Interviewer: How does a binder cover a mostly helical site where greasy side chains lie beside charged ones? That is the problem posed by this HTH arsR-type domain-containing protein.

The target sequence is: MAMSQTLKAIADPVRRQILELLKTKQYSAGEIADQFELTNATVSYHLKLLKKANLISEHKQKNYIYYELNASVFEEVLTWIYGLGIGGDQDDDQKKR

The starting minibinder, 63 residues long, is: DIIGLFFYAIRIFRVLLRRKKRAAEEESDGEEKKRLKRKIKRLERLAEGVEQIVEHLDEAENQ

Predicted complex (target, then binder):
């Protein structure tokens, strides 16, 4: 369970801006670096952290690697937050399932 | 702060959900469209519930 790592990956301002860019379409690492005036090494570092947290997915297309948002991880994040609000307070009822 | 991260996660999720809704409306197969709409409705309810929780947490932080 690495939810704290996932939240930490989202917390960084640069990584948030990368996530904002990916809301519209997939981008290659070079395209991302161009948007933010960052070195390719810095962008690769941030992409590795986002990928490790499963917040983005890779797609190989010809000779390029493209990145896009991973919707299922955001669903997992929301589900986790939801559990915080209804944890022991709602009915931990005796559902037999 | 952590509350801001939660609101941000909700915002990203709602964008992705909006794209799923648009794609579902373009689906021509009636059974597949119905299945997609049902899933989207569940996800919308999740987002709404989480937003309410985060708003309550935000209010508690400000007291």

Designer: It must bury the greasy surface while leaving the charges access to water or polar partners. All structures and binding effects here are computed, not measured.

Interviewer: What do the binder changes F6N, Y8F and L46I do?

Designer: The modelled interface deteriorates sharply. Originally, Phe6 in the binder's first helix lies against target Leu7, Trp80, Ile81 and Leu84. Polar asparagine may suit that patch poorly, but no reliable structure emerges to show it.

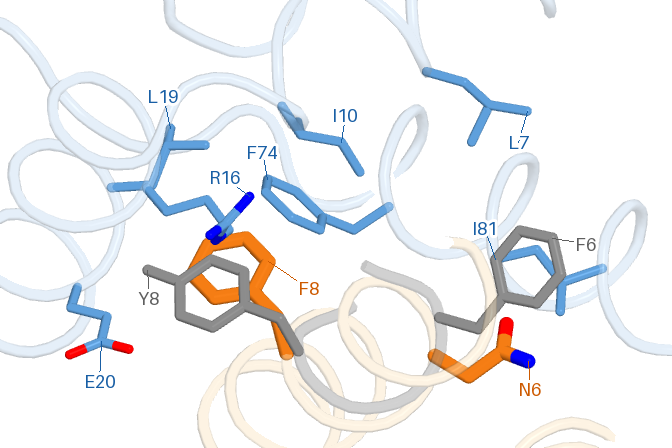
Y8F and F6N near target Leu7, Arg16, Glu20 and Ile81, with old side chains gray, new ones orange and target residues blue. In every panel, a dashed line is a polar contact in that particular model; some don't hold up in repeat predictions, and the text doesn't count them.

Interviewer: And F6H, K20R and L46F?

Designer: The modelled interaction gets far weaker. The binder's placement is uncertain, so a second polar replacement for its Phe6 is only a suspect.

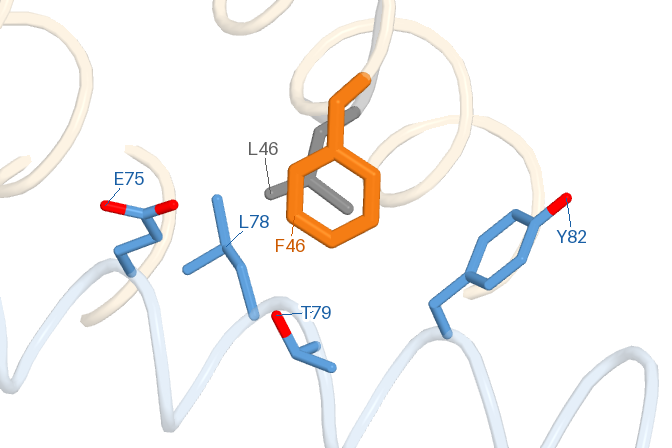
L46F beside target Leu78 and Tyr82.

Interviewer: What about I2T, F6V and A47L?

Designer: Again the modelled interface deteriorates greatly. Binder Val6 reaches only target Ile81, leaving the rest of phenylalanine's patch. Binder Leu47 gains contact with target Leu78, evidently without compensating.

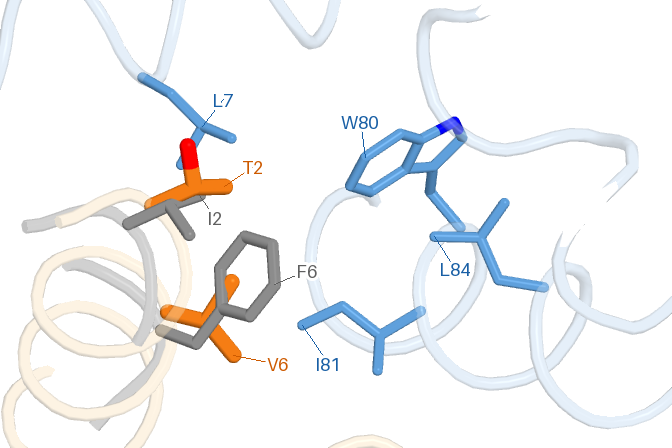
F6V and I2T near target Leu7, Trp80, Ile81 and Leu84.

Interviewer: How do L5I and V50I fare?

Designer: The modelled interaction becomes much weaker, with no dependable binding arrangement. Binder Leu5 originally touches target Leu7, Ile10 and Ala11, while Val50, on the binder's second helix, meets target Leu78, Ile81 and Tyr82. Both replacements stay greasy, suggesting a problem of shape.

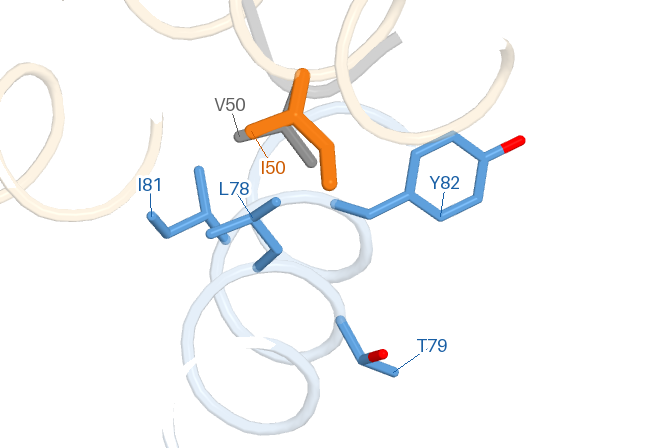
V50I beside target Leu78, Ile81 and Tyr82.

Interviewer: What happens with G4D, L5T and V50A?

Designer: The modelled interface improves, making this the running best. Binder Asp4 forms a salt bridge with target Arg16, and binder Thr5 hydrogen-bonds to that arginine while still touching target Leu7 and Ile10. The binder's smaller Ala50 may let the helices settle closer, since its Ile10 and Ile53 gain contacts. The credit cannot be divided.

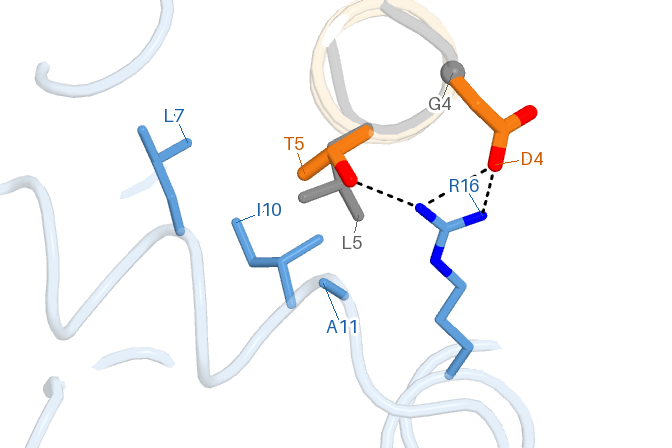
L5T and G4D near target Leu7, Ile10 and Arg16.

Interviewer: From there, what of D4N, T5S and I12V?

Designer: The modelled interaction gets weaker. Binder Asn4 and Ser5 both hydrogen-bond to target Arg16, but the salt bridge goes, as does threonine's nonpolar contact. Binder Val12 also falls short of target Lys23.

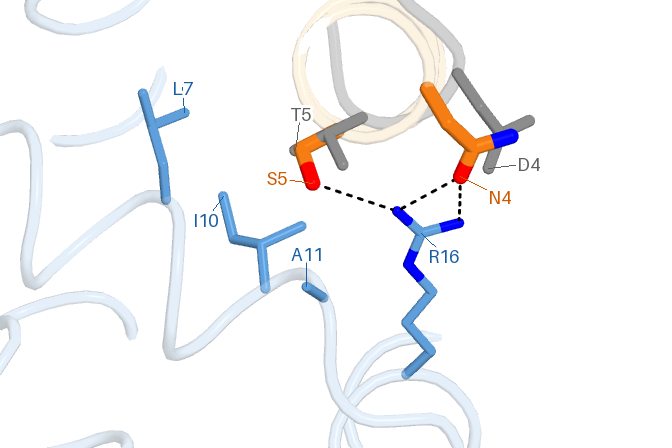
T5S and D4N near target Leu7, Ile10 and Arg16.

Interviewer: And K33R, E44Q and G49A?

Designer: The modelled interface is essentially unchanged, so they are not kept. On the binder's second helix, positions 33 and 44 make no lasting target contact, and Ala49 rests against target Tyr82 without evident benefit.

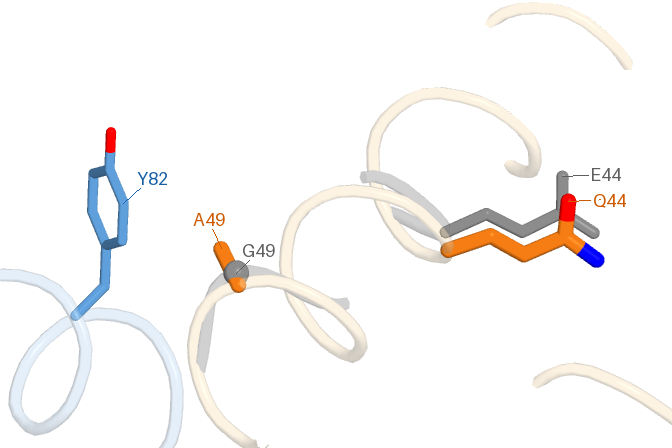
G49A and E44Q, with target Tyr82.

Interviewer: The next round pairs D4Y with Y8E.

Designer: The modelled interface deteriorates severely. Binder Tyr4 cannot form the salt bridge to target Arg16. Binder Glu8 loses tyrosine's hydrogen bonds and places a negative charge near target Glu20, which probably repels it.

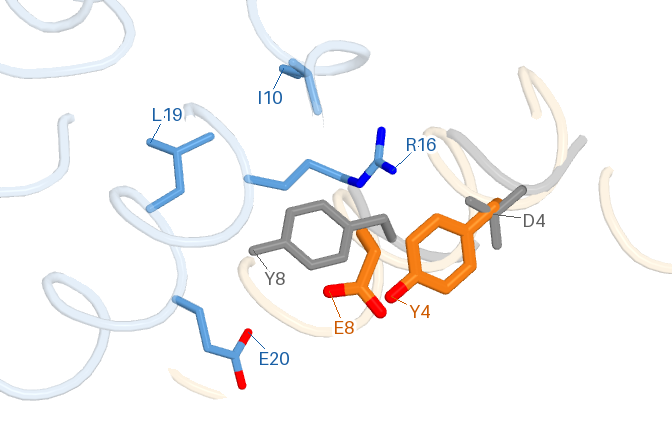
Y8E and D4Y near target Arg16 and Glu20.

Interviewer: What about D4A with L46F?

Designer: A weaker modelled interaction results. Binder Phe46 keeps leucine's contacts with target Leu78 and Tyr82 and adds Thr79, but binder Ala4 only grazes target Arg16. The lost salt bridge and contacts lost elsewhere may outweigh the gains.

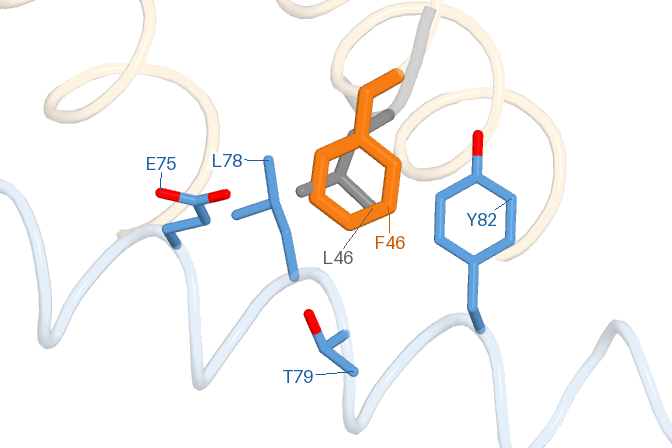
L46F among target Leu78, Thr79 and Tyr82.

Interviewer: And F6M with L43Q?

Designer: The modelled interaction gets stronger, and both carry forward. On the binder's second helix, Gln43 adds a hydrogen bond to target Glu75, plausibly suiting that acid better than leucine does. Binder Met6 contacts only target Ile81, as valine did, so the smaller footprint alone cannot explain the valine round.

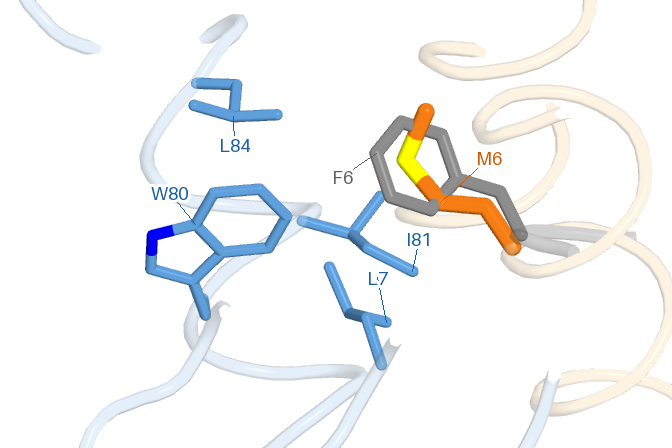
F6M near target Leu7, Trp80, Ile81 and Leu84.

Interviewer: What do I2F, R11A and Q43R do?

Designer: The modelled interaction holds about level, and the running best stays. Binder Phe2 extends from target Leu7 to Ser4 and Lys8, and binder Arg43 makes a salt bridge to target Glu75 in place of the hydrogen bond. Extra contacts need not bring a gain.

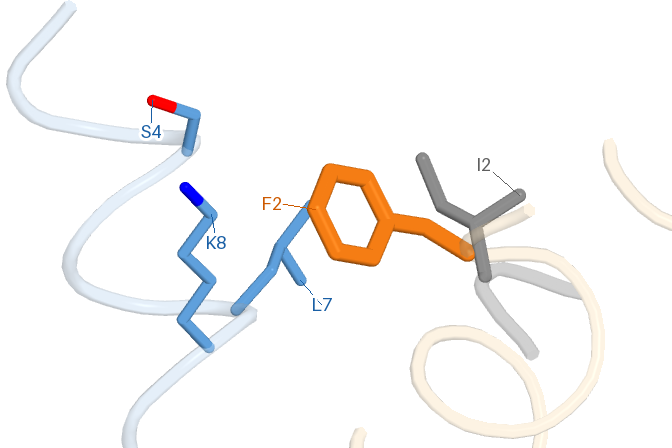
I2F beside target Ser4, Leu7 and Lys8.

Interviewer: How about I12Y, F13Y and R19D?

Designer: The modelled interface deteriorates. The tyrosines add hydrogen bonds to the target's Leu19 backbone and Glu75. However, binder Asp19 loses arginine's bond to the target's Lys23 backbone, and binder Gln43 leaves Glu75, perhaps displaced by the new hydroxyl.

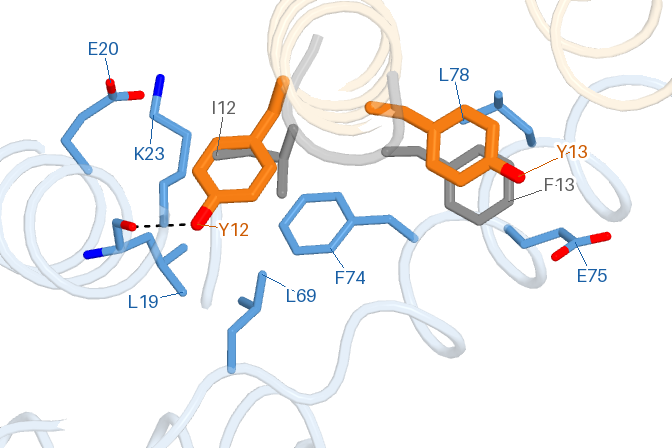
I12Y and F13Y near target Leu19, Lys23, Phe74 and Glu75.

Interviewer: And F13L, V15Q and R19Q?

Designer: Here the modelled interaction gets far weaker. Binder Leu13 keeps the same partners and Gln15 bonds to target Lys23, but the backbone bond from binder position 19 disappears again. Binder Ile10 and Leu46 also lose target Leu78, suggesting a looser hydrophobic core.

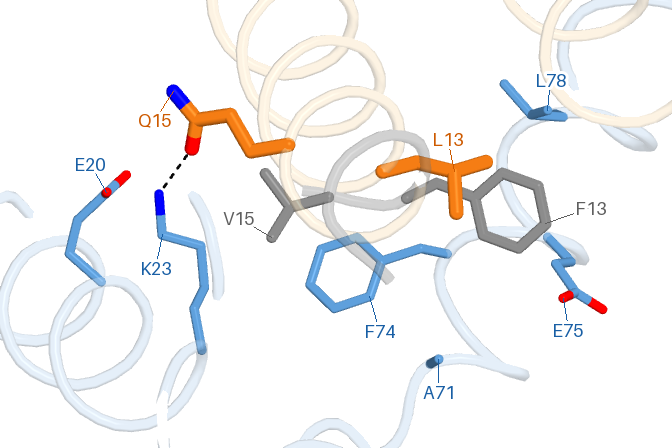
F13L and V15Q near target Lys23, Phe74 and Leu78.

Interviewer: What follows from I12V and I53W?

Designer: The modelled interface deteriorates, and the contacts do not clearly say why. Binder Val12 retains target Lys23 and Phe74, while bulky binder Trp53 trades target Tyr82 for Leu84.

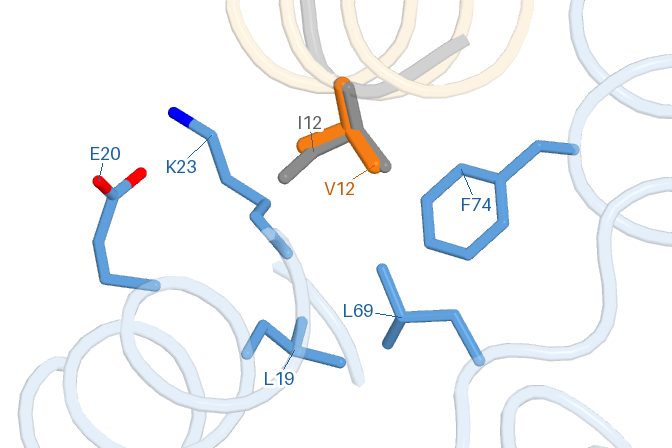
I12V beside target Lys23 and Phe74.

Interviewer: What about I12E, L46H and V54L?

Designer: The modelled interaction weakens drastically, and the binder cannot be placed reliably. Its Ile12 and Leu46 normally cover target Phe74 and Leu78, where burying charged or polar groups is probably costly.

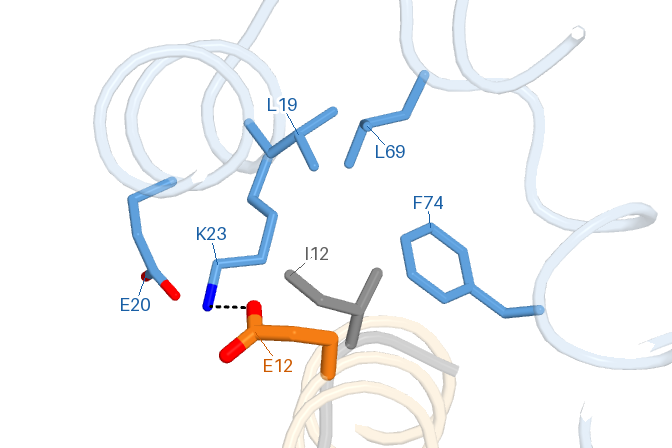
I12E near target Glu20, Lys23 and Phe74.

Interviewer: How do Y8F, V15A and I53V fare?

Designer: The modelled interface improves, giving a new running best. Binder Phe8 sheds tyrosine's hydrogen bonds but still nestles against target Ile10, Arg16, Leu19 and Glu20. Binder Ala15 keeps target Lys23, and binder Val53 keeps target Ile81 and Gly85. The binder's Arg11 gains a salt bridge to target Glu20 as its Asp4 loses the one to Arg16. Trimming three side chains may allow a better fit, though none is isolated.

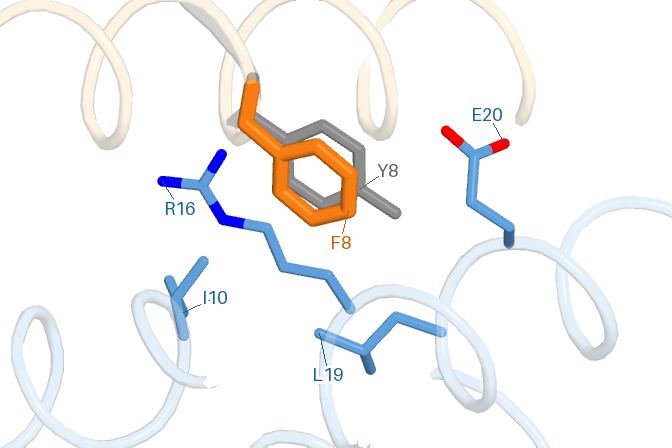
Y8F among target Ile10, Arg16, Leu19 and Glu20.

Interviewer: And I10V, R11K and H56R?

Designer: The modelled interaction stays about the same, so none is kept. Binder Val10 still touches target Leu78, binder Lys11 preserves the bridge to target Glu20, and binder Arg56 merely brushes target Gly85.

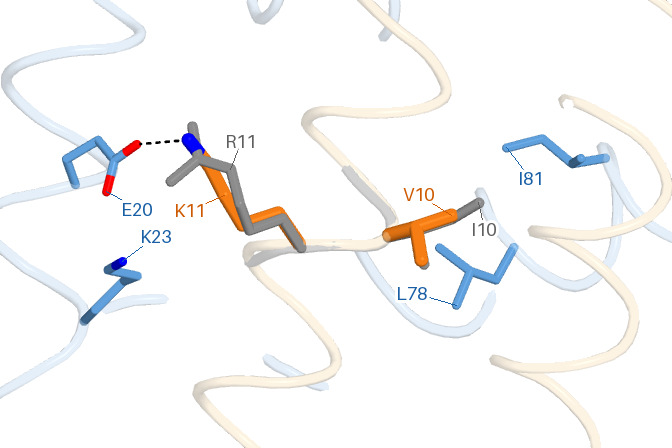
R11K and I10V near target Glu20, Lys23 and Leu78.

Interviewer: What about A15V with G49S?

Designer: They leave the modelled interface much as it was, and the running best stands. Binder Val15 meets target Lys23 as alanine does, and binder Ser49 reaches target Tyr82 with no apparent payoff.

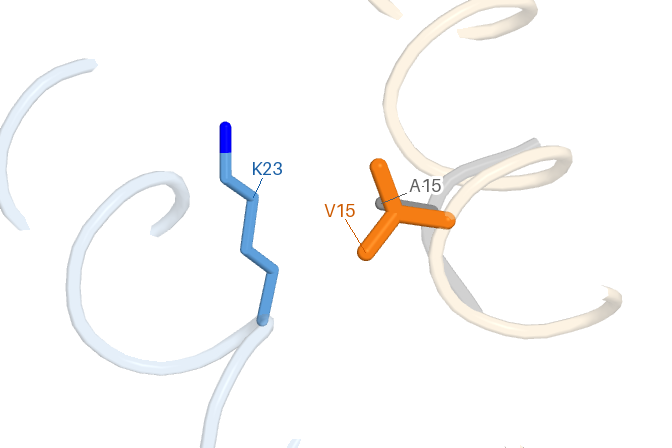
A15V beside target Lys23.

Interviewer: Which design is best overall?

Designer: The one carrying G4D, L5T, F6M, Y8F, V15A, L43Q, V50A and I53V. Its modelled interaction is far stronger than the starting design's, and its interface is confidently predicted.

Its sequence is: DIIDTMFFAIRIFRALLRRKKRAAEEESDGEEKKRLKRKIKRQERLAEGAEQVVEHLDEAENQ

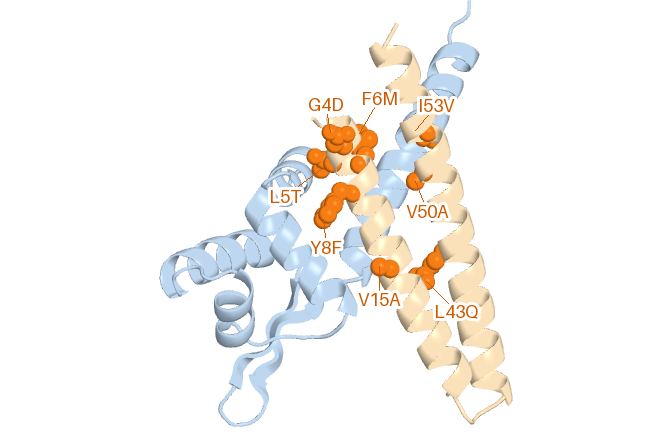
The final complex, with the target pale blue, the binder pale orange and side chains that differ from the start as orange spheres.

Interviewer: So what does this target want from a binder?

Designer: The predictions favor a hydrophobic core built from both binder helices. On the first, aromatic Phe8 covers target Ile10 and Leu19, while greasy binder Met6, Ile10, Ile12, Phe13 and Leu16 cover the target's stretch from Leu69 to Ile81. On the second, Leu46 and compact Ala50 and Val53 cover target Leu78, Ile81 and Tyr82.

Around that core, they favor matched polar partners: binder Thr5 for target Arg16, a positive side chain at 11 for target Glu20, Arg19 for the target's Lys23 backbone, and glutamine or arginine at 43 for target Glu75. They disfavor designs with polar replacements at binder positions 6, 12 or 46, an acid at 8, extra bulk at 50 or 53, or no arginine at 19. Because the changes come in groups, each preference remains an inference.